# Nanobody mutations against an anti-anti-sigma factor

This site on a gammaproteobacterial anti-anti-sigma factor posed a mixed chemical problem. Its strands displayed aromatic and aliphatic side chains, while the adjoining loops were largely polar or charged. A binder had to cover nonpolar surface while replacing the hydrogen bonds that buried polar groups would otherwise make with water.

Target sequence: MKGRILTARLDDVEYINFIGVVRYSDCSGLEAYINQLFQSPKGVNEIAINLENADMLDSTALGLLARISIEFKKATDKQPVIFVKKGELAHILRRVCFDQVFRIVTSQQNKSDLETTQNLNFIELASVHVDENKVLESVLLAHKNLADISKDNLHFYTDISKVLAK

Starting nanobody (VHH): QVQLQESGGGLVQAGGSLRLSCAVSGSIYYYVSRDWYRQAPGKQRELVASLSAFGETKYADSVKGRFTITRDNAKNTVYLQMNSLKPEDTAVYYCHAQGVDRNGDDDATDYWGQGTQVTVSS

All structures were computed, so every effect on binding is a prediction, not a measurement. Numbering is sequential along each chain, without an antibody scheme. Mutations were always in the binder, and each mutant was compared with the parent sequence, meaning the best design up to that point.

## Threonine in place of Phe54

In CDR2, Phe54 rested against target Tyr15, Ala48, Ile49, Asn50 and Phe83. With threonine there, predicted affinity decreased sharply. No reliable binding geometry emerged, suggesting that a small polar side chain could not cover this strand surface as the ring had.

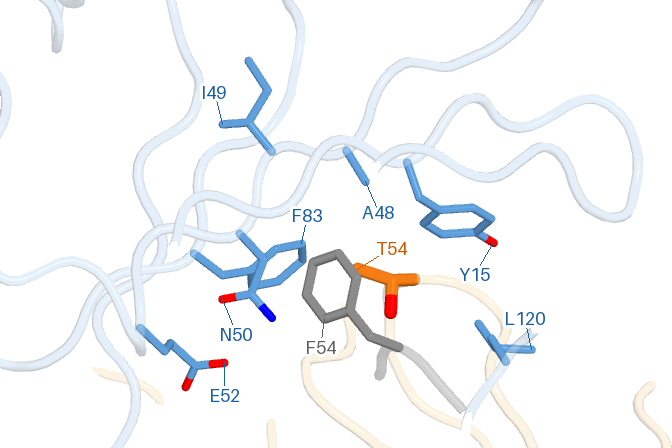
Threonine (orange) in place of Phe54 (gray), with target residues in blue, including Tyr15, Asn50 and Phe83. Throughout, dashed lines are the polar contacts of just the one model drawn; some don't hold up in repeat predictions, and the text doesn't count them.

## Isoleucine in place of Tyr30, arginine in place of Tyr31

Tyr30 in CDR1 lay against target Val81, Phe83, Arg103 and Val105, while Tyr31 only grazed Phe83. The modelled interaction got much weaker, and the binder's placement became uncertain. Altered packing or added positive charge near target Arg103 may have contributed.

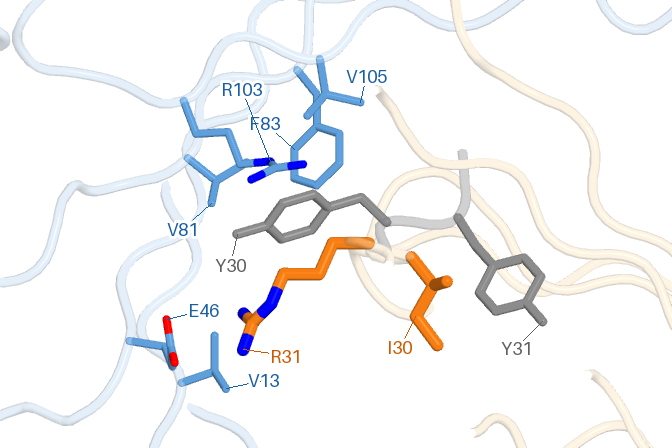
Isoleucine and arginine in place of Tyr30 and Tyr31, near target Phe83, Arg103 and Val105.

## Asparagine in place of Glu56, glutamate in place of Gln98

Glu56 in CDR2 touched and hydrogen-bonded to target Thr116. Gln98 in CDR3 leaned on target Gln108 and bonded to its backbone. Predicted affinity increased, and both mutations entered the parent sequence. Asn56 now hydrogen-bonded to target Gln118, while Glu98 kept the Gln108 contacts. The new bond or an acid near target Lys111 could have helped, but neither mutation was tested alone.

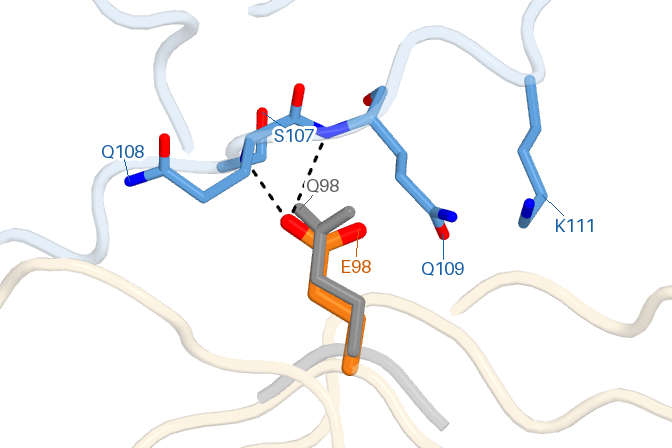
Glutamate in place of Gln98, beside target Gln108 and Lys111.

## Isoleucine in place of Tyr31

Tyr31 made only glancing contact with target Phe83. Exchanging its ring for a branched aliphatic group weakened the modelled interaction. Isoleucine brushed the same residue just as lightly, so the contacts did not explain the loss.

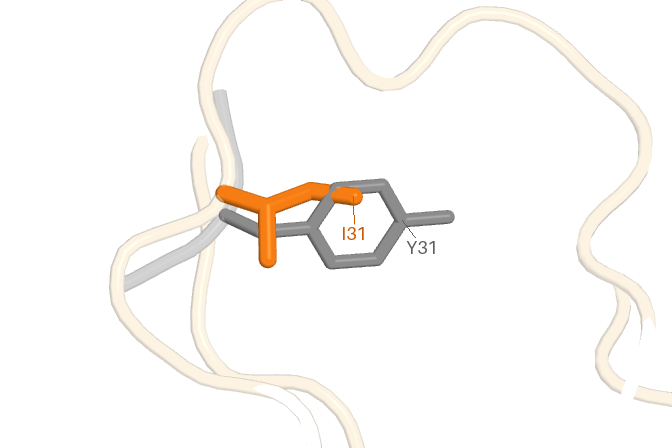
Isoleucine in place of Tyr31, with no target residue close enough to draw.

## Tyrosine in place of Phe54

This mutation added a hydroxyl to Phe54, which sat on the target's strands and, in this parent sequence, made a backbone hydrogen bond to target Gln118. A large decrease in predicted affinity followed, with no dependable pose. The hydroxyl may have lacked room or a bonding partner.

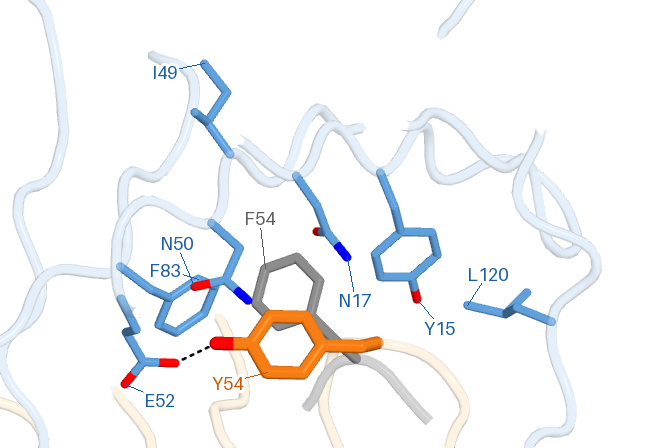
Tyrosine in place of Phe54, among target Tyr15, Asn17, Asn50 and Phe83.

## Glycine in place of Val32, isoleucine in place of Val100, tryptophan in place of Asp106

Val32 in CDR1 touched target Phe83 and Ser107, and Val100 in CDR3 touched target Val105. Asp106 formed a salt bridge with target Arg94, contacted Ile104 and paired backbones with Thr106. The modelled interaction became far weaker, leaving the complex poorly defined. Lost charge pairing, lost valine packing and added bulk were all plausible causes.

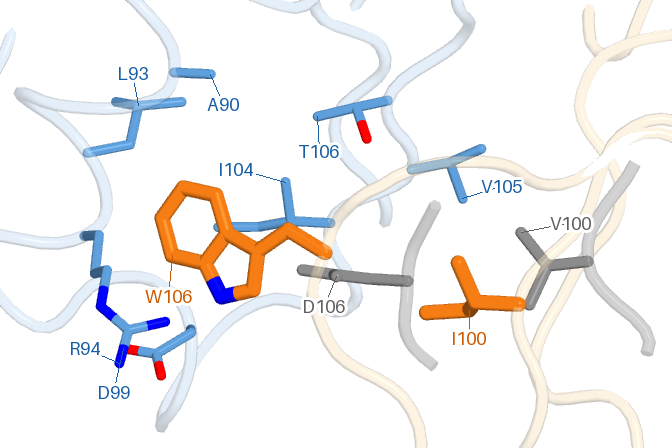
Tryptophan and isoleucine in place of Asp106 and Val100, near target Arg94, Ile104 and Val105.

## Glutamate in place of Asp35, tyrosine in place of Phe54, alanine in place of Asp106

Asp35 in CDR1 scarcely reached target Lys111, Phe54 covered the strand patch, and Asp106 paired with target Arg94. Predicted affinity decreased steeply, and the binder could not be placed reliably. Tyr54 had been very costly alone and may have sufficed here.

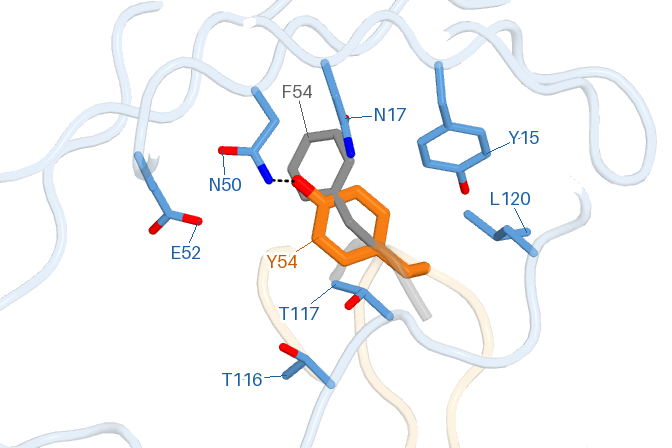
Tyrosine in place of Phe54, with target Tyr15, Asn50 and Glu52.

## Tyrosine in place of Val32, tryptophan in place of Asp35, glutamine in place of Asn56

Val32 met target Phe83 and Ser107, Asp35 skimmed target Lys111, and Asn56 bonded to target Gln118. This mutant's modelled interaction was much weaker, without a trustworthy pose. All three side chains had grown, making crowding a reasonable guess.

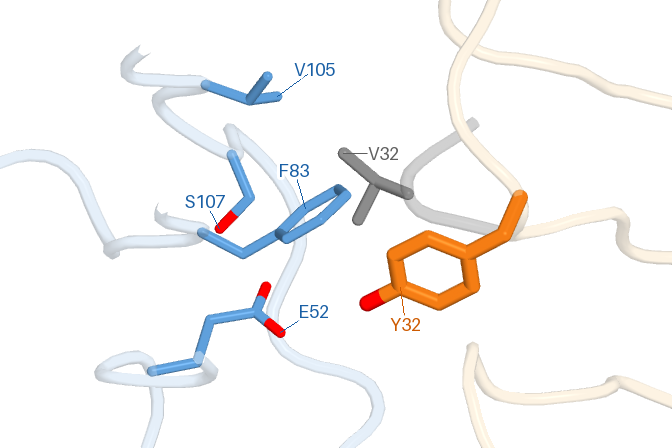
Tyrosine in place of Val32, overlaid on the parent's pose near target Phe83 and Ser107.

## Serine in place of Phe54, leucine in place of Thr57

Phe54 contacted five target strand residues, while Thr57, also in CDR2, paired backbones with target Thr117. Together the mutations greatly decreased predicted affinity, and no clear arrangement emerged. As with threonine earlier, losing the ring probably mattered, although leucine's share remained unknown.

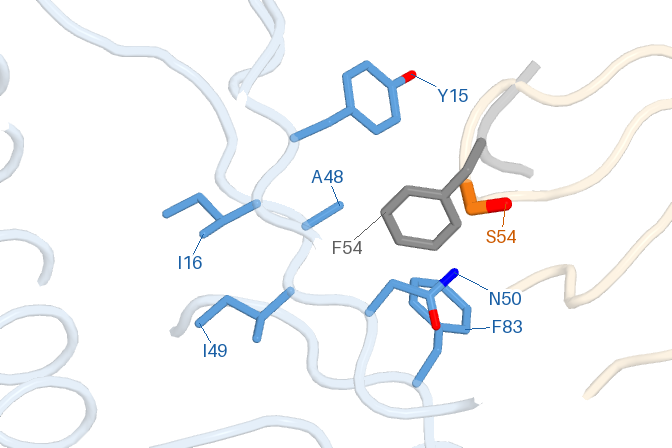
Serine in place of Phe54, facing target Tyr15, Ala48 and Phe83.

## Tryptophan in place of Ala53, histidine in place of Glu98, leucine in place of Asp106

Ala53 in CDR2 sat against target Phe83, Glu98 engaged target Gln108, and Asp106 bridged to target Arg94. The modelled interaction weakened severely, and contacts could not be assigned. Tryptophan may have overfilled alanine's space, and leucine could not have kept the salt bridge.

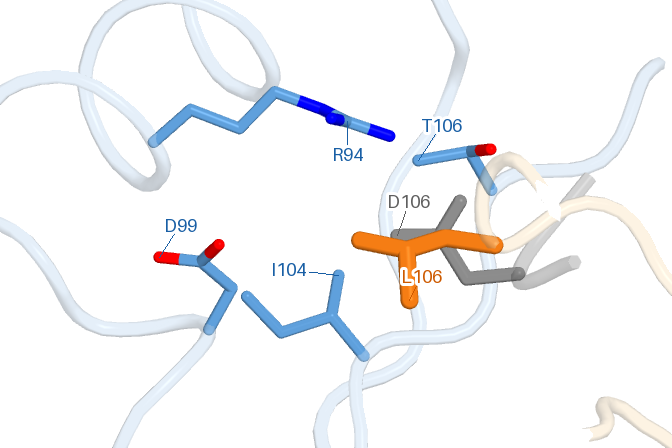
Leucine in place of Asp106, near target Arg94, Ile104 and Thr106.

## Lysines in place of Thr57 and Asp107, tryptophan in place of Val100

Thr57 bonded to the backbone of target Thr117, Val100 touched target Val105, and Asp107 in CDR3 grazed target Lys86 and Thr106. Predicted affinity decreased greatly, with the pose unresolved. Extra bulk or charge reversal near target Lys86 might have been responsible.

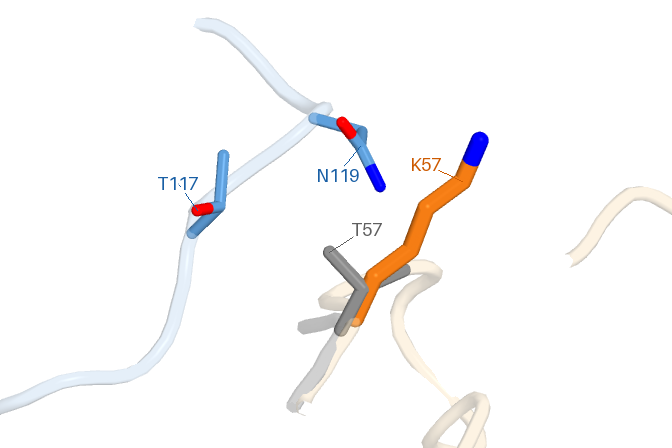
Lysine in place of Thr57, overlaid on the parent's pose beside target Thr117 and Asn119.

## Tryptophan in place of Phe54, isoleucine in place of Asp110

Phe54 occupied the patch around target Tyr15 and Phe83, whereas Asp110 in CDR3 had no consistent partner. The result was a much weaker modelled interaction of uncertain geometry. The larger ring may not have fitted, though an indirect effect of Ile110 could not be excluded.

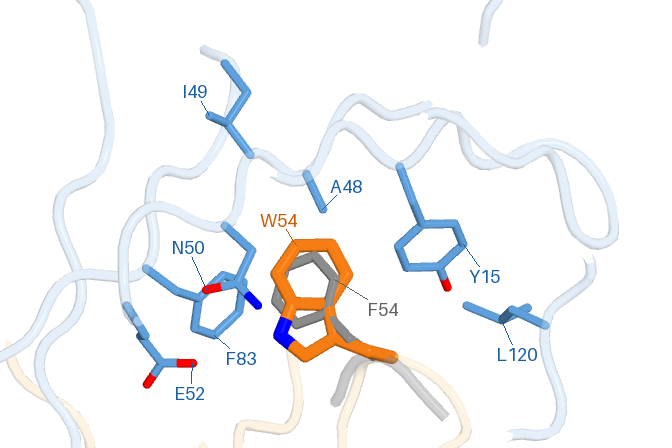
Tryptophan in place of Phe54, among target Tyr15, Asn50 and Phe83.

## Phenylalanine in place of Tyr30, glycine in place of Thr57

Tyr30 lay across target Val81, Phe83, Arg103 and Val105, and Thr57 paired with target Thr117. Predicted affinity showed a large decrease, and no convincing complex formed. Glycine may have loosened the CDR2 backbone, but its effect was inseparable from removal of the tyrosine hydroxyl.

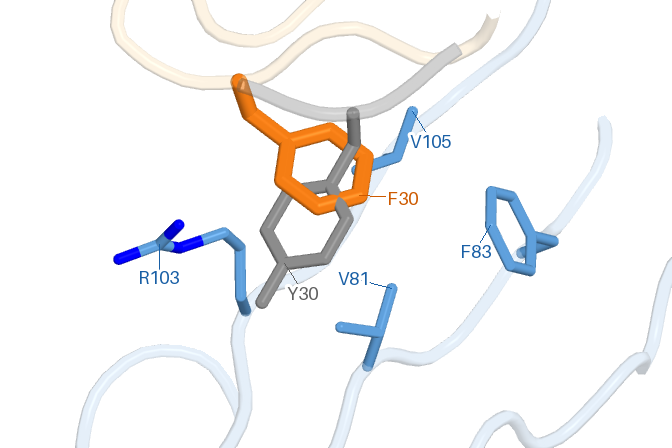
Phenylalanine in place of Tyr30, beside target Val81, Phe83, Arg103 and Val105.

## Phenylalanines in place of Tyr29 and Gly55, glycine in place of Tyr30

Tyr29 in CDR1 hardly touched target Arg103, Tyr30 covered the neighbouring strand surface, and Gly55 in CDR2 made backbone hydrogen bonds to target Asn119. The modelled interaction got stronger, and all three mutations were carried forward.

The pose shifted. Phe55 kept the Asn119 bonds and added packing against target Leu10, Tyr15 and Leu120. Phe29 reached target Val13, Tyr15, Glu46 and Ala48, while Gly30 merely brushed target Val105. Binder Arg71 gained a hydrogen bond to target Tyr15, as did the Gly104 backbone to target Arg94. Meanwhile, Val32 left target Phe83, and Asp106 lost its bonds to target Arg94 and Thr106. The new nonpolar burial plausibly outweighed these losses, though no single mutation could be credited.

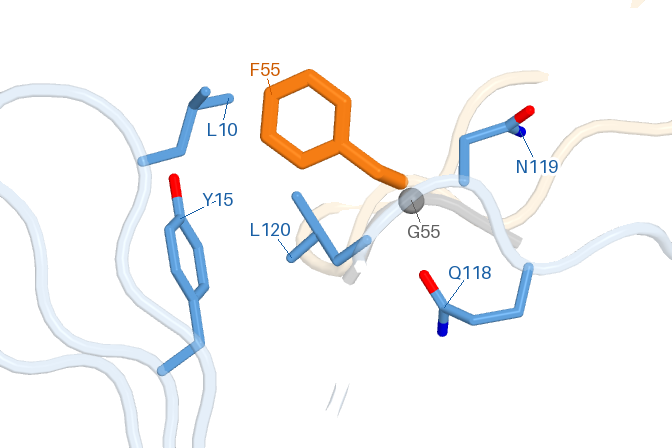
Phenylalanine in place of Gly55, with target Leu10, Tyr15, Asn119 and Leu120.

## Glutamine in place of Gly30, tyrosine in place of Asn103

Gly30 lightly touched target Val105, and binder Asn103 in CDR3 rested on target Asp99. Predicted affinity was essentially unchanged, so the parent sequence was retained. Gln30 skimmed target Arg103 and Val105, and Tyr103 added contact with target Ile104, but Gly104 lost its bond to target Arg94. Gains and losses may have cancelled.

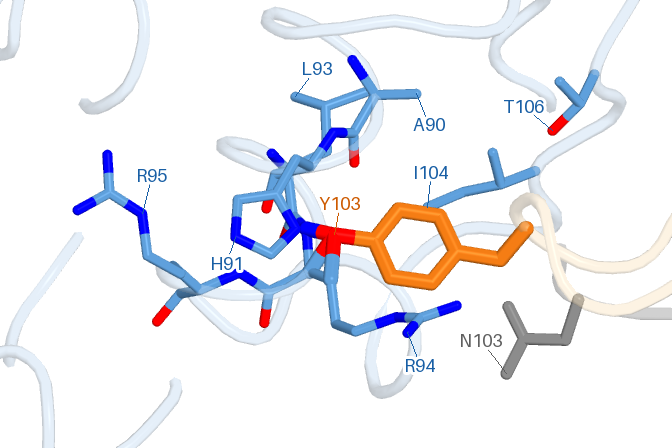
Tyrosine in place of Asn103, with the parent overlaid on the mutant's pose near target Arg94 and Ile104.

## Leucine in place of Phe54

Phe54 still contacted target Tyr15, Ala48, Ile49, Asn50 and Phe83. Leucine made the modelled interaction far weaker and left the pose undetermined. Hydrophobicity alone was apparently insufficient without the flat phenyl shape.

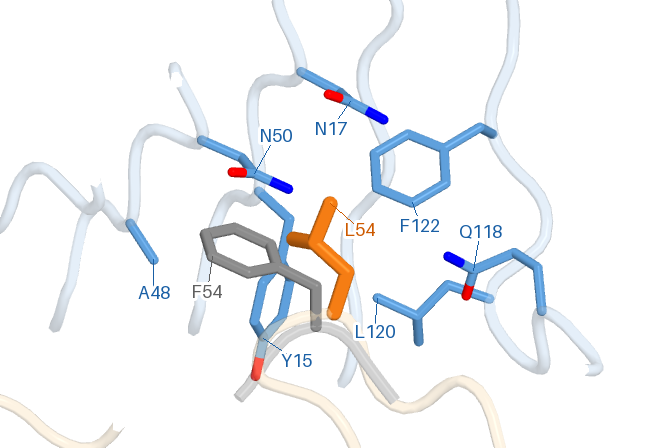
Leucine in place of Phe54, overlaid on the parent's pose near target Tyr15, Ala48 and Asn50.

## Leucine in place of Phe54, glycine in place of Ala108

Phe54 lay on the target's strands, while binder Ala108 in CDR3 only just reached target Gln108. Predicted affinity decreased heavily, without a credible pose. Leucine alone had done likewise, and glycine offered no evident rescue.

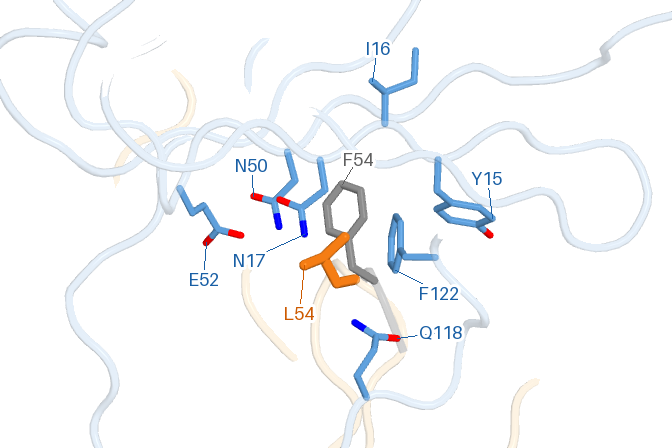
Leucine in place of Phe54, superimposed on the parent's pose beside target Tyr15, Asn50 and Gln118.

## Lysine in place of Thr109

Thr109 in CDR3 had no persistent target contact. With lysine, predicted affinity increased, and the mutation was kept. Lys109 itself only grazed target Gln108. Elsewhere, Asp106 regained its backbone pairing with target Thr106, Asp107 settled against target Lys86, and Phe29 exchanged target Val13 for Arg103. The hydrogen bonds from binder Arg71 and Gly104 disappeared. The benefit was probably indirect, perhaps through repositioning of CDR3.

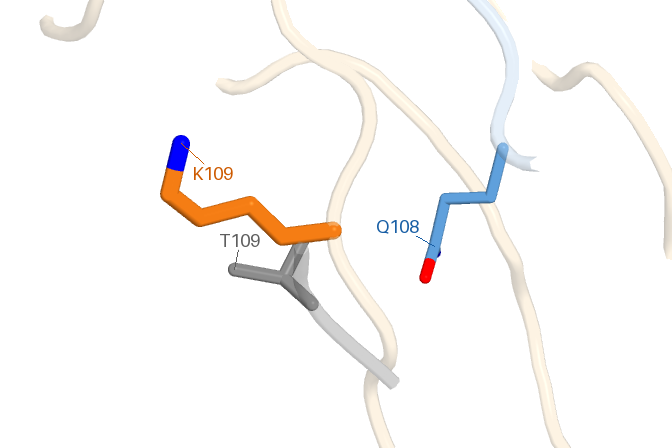
Lysine in place of Thr109, near target Gln108.

## The resulting design and what the target favored

Best sequence overall: QVQLQESGGGLVQAGGSLRLSCAVSGSIFGYVSRDWYRQAPGKQRELVASLSAFFNTKYADSVKGRFTITRDNAKNTVYLQMNSLKPEDTAVYYCHAEGVDRNGDDDAKDYWGQGTQVTVSS

Its modelled interaction was far stronger than that of the starting nanobody, with a confidently predicted interface. It carried Phe29, Gly30, Phe55, Asn56, Glu98 and Lys109.

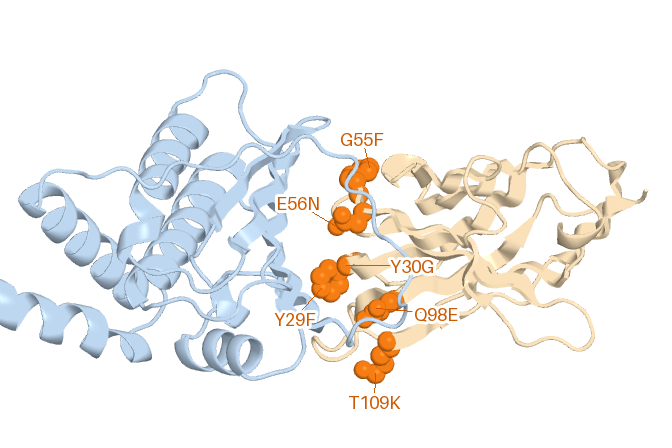
The final complex, with the target pale blue, the binder pale orange and side chains changed from the start as orange spheres.

The predictions favored a nonpolar centre built on binder Phe54, lying against target Tyr15, Ala48 and Phe83. Phe55 extended it toward target Leu10 and Leu120, and Phe29 met target Arg103. Compact side chains at binder positions 32, 53 and 100 covered target Phe83 and Val105. A ring at position 30 was dispensable, at least alongside Phe29 and Phe55.

Around that centre, the favored design used backbone pairing, from binder residues 55 and 57 to target Asn119 and Thr117, and from 106 and 108 to target Thr106. The Asn56 amide bonded to target Gln118. Complementary charges joined binder Asp106 to target Arg94, Glu98 and Asp110 to target Lys111, and framework Lys64 to target Glu115.

The predictions disfavored every replacement tried for Phe54, even tyrosine and leucine. Mutants that replaced Thr57, removed the Asp106 charge or enlarged the compact side chains also lost much predicted affinity, but those warnings were less certain because each mutation came with others.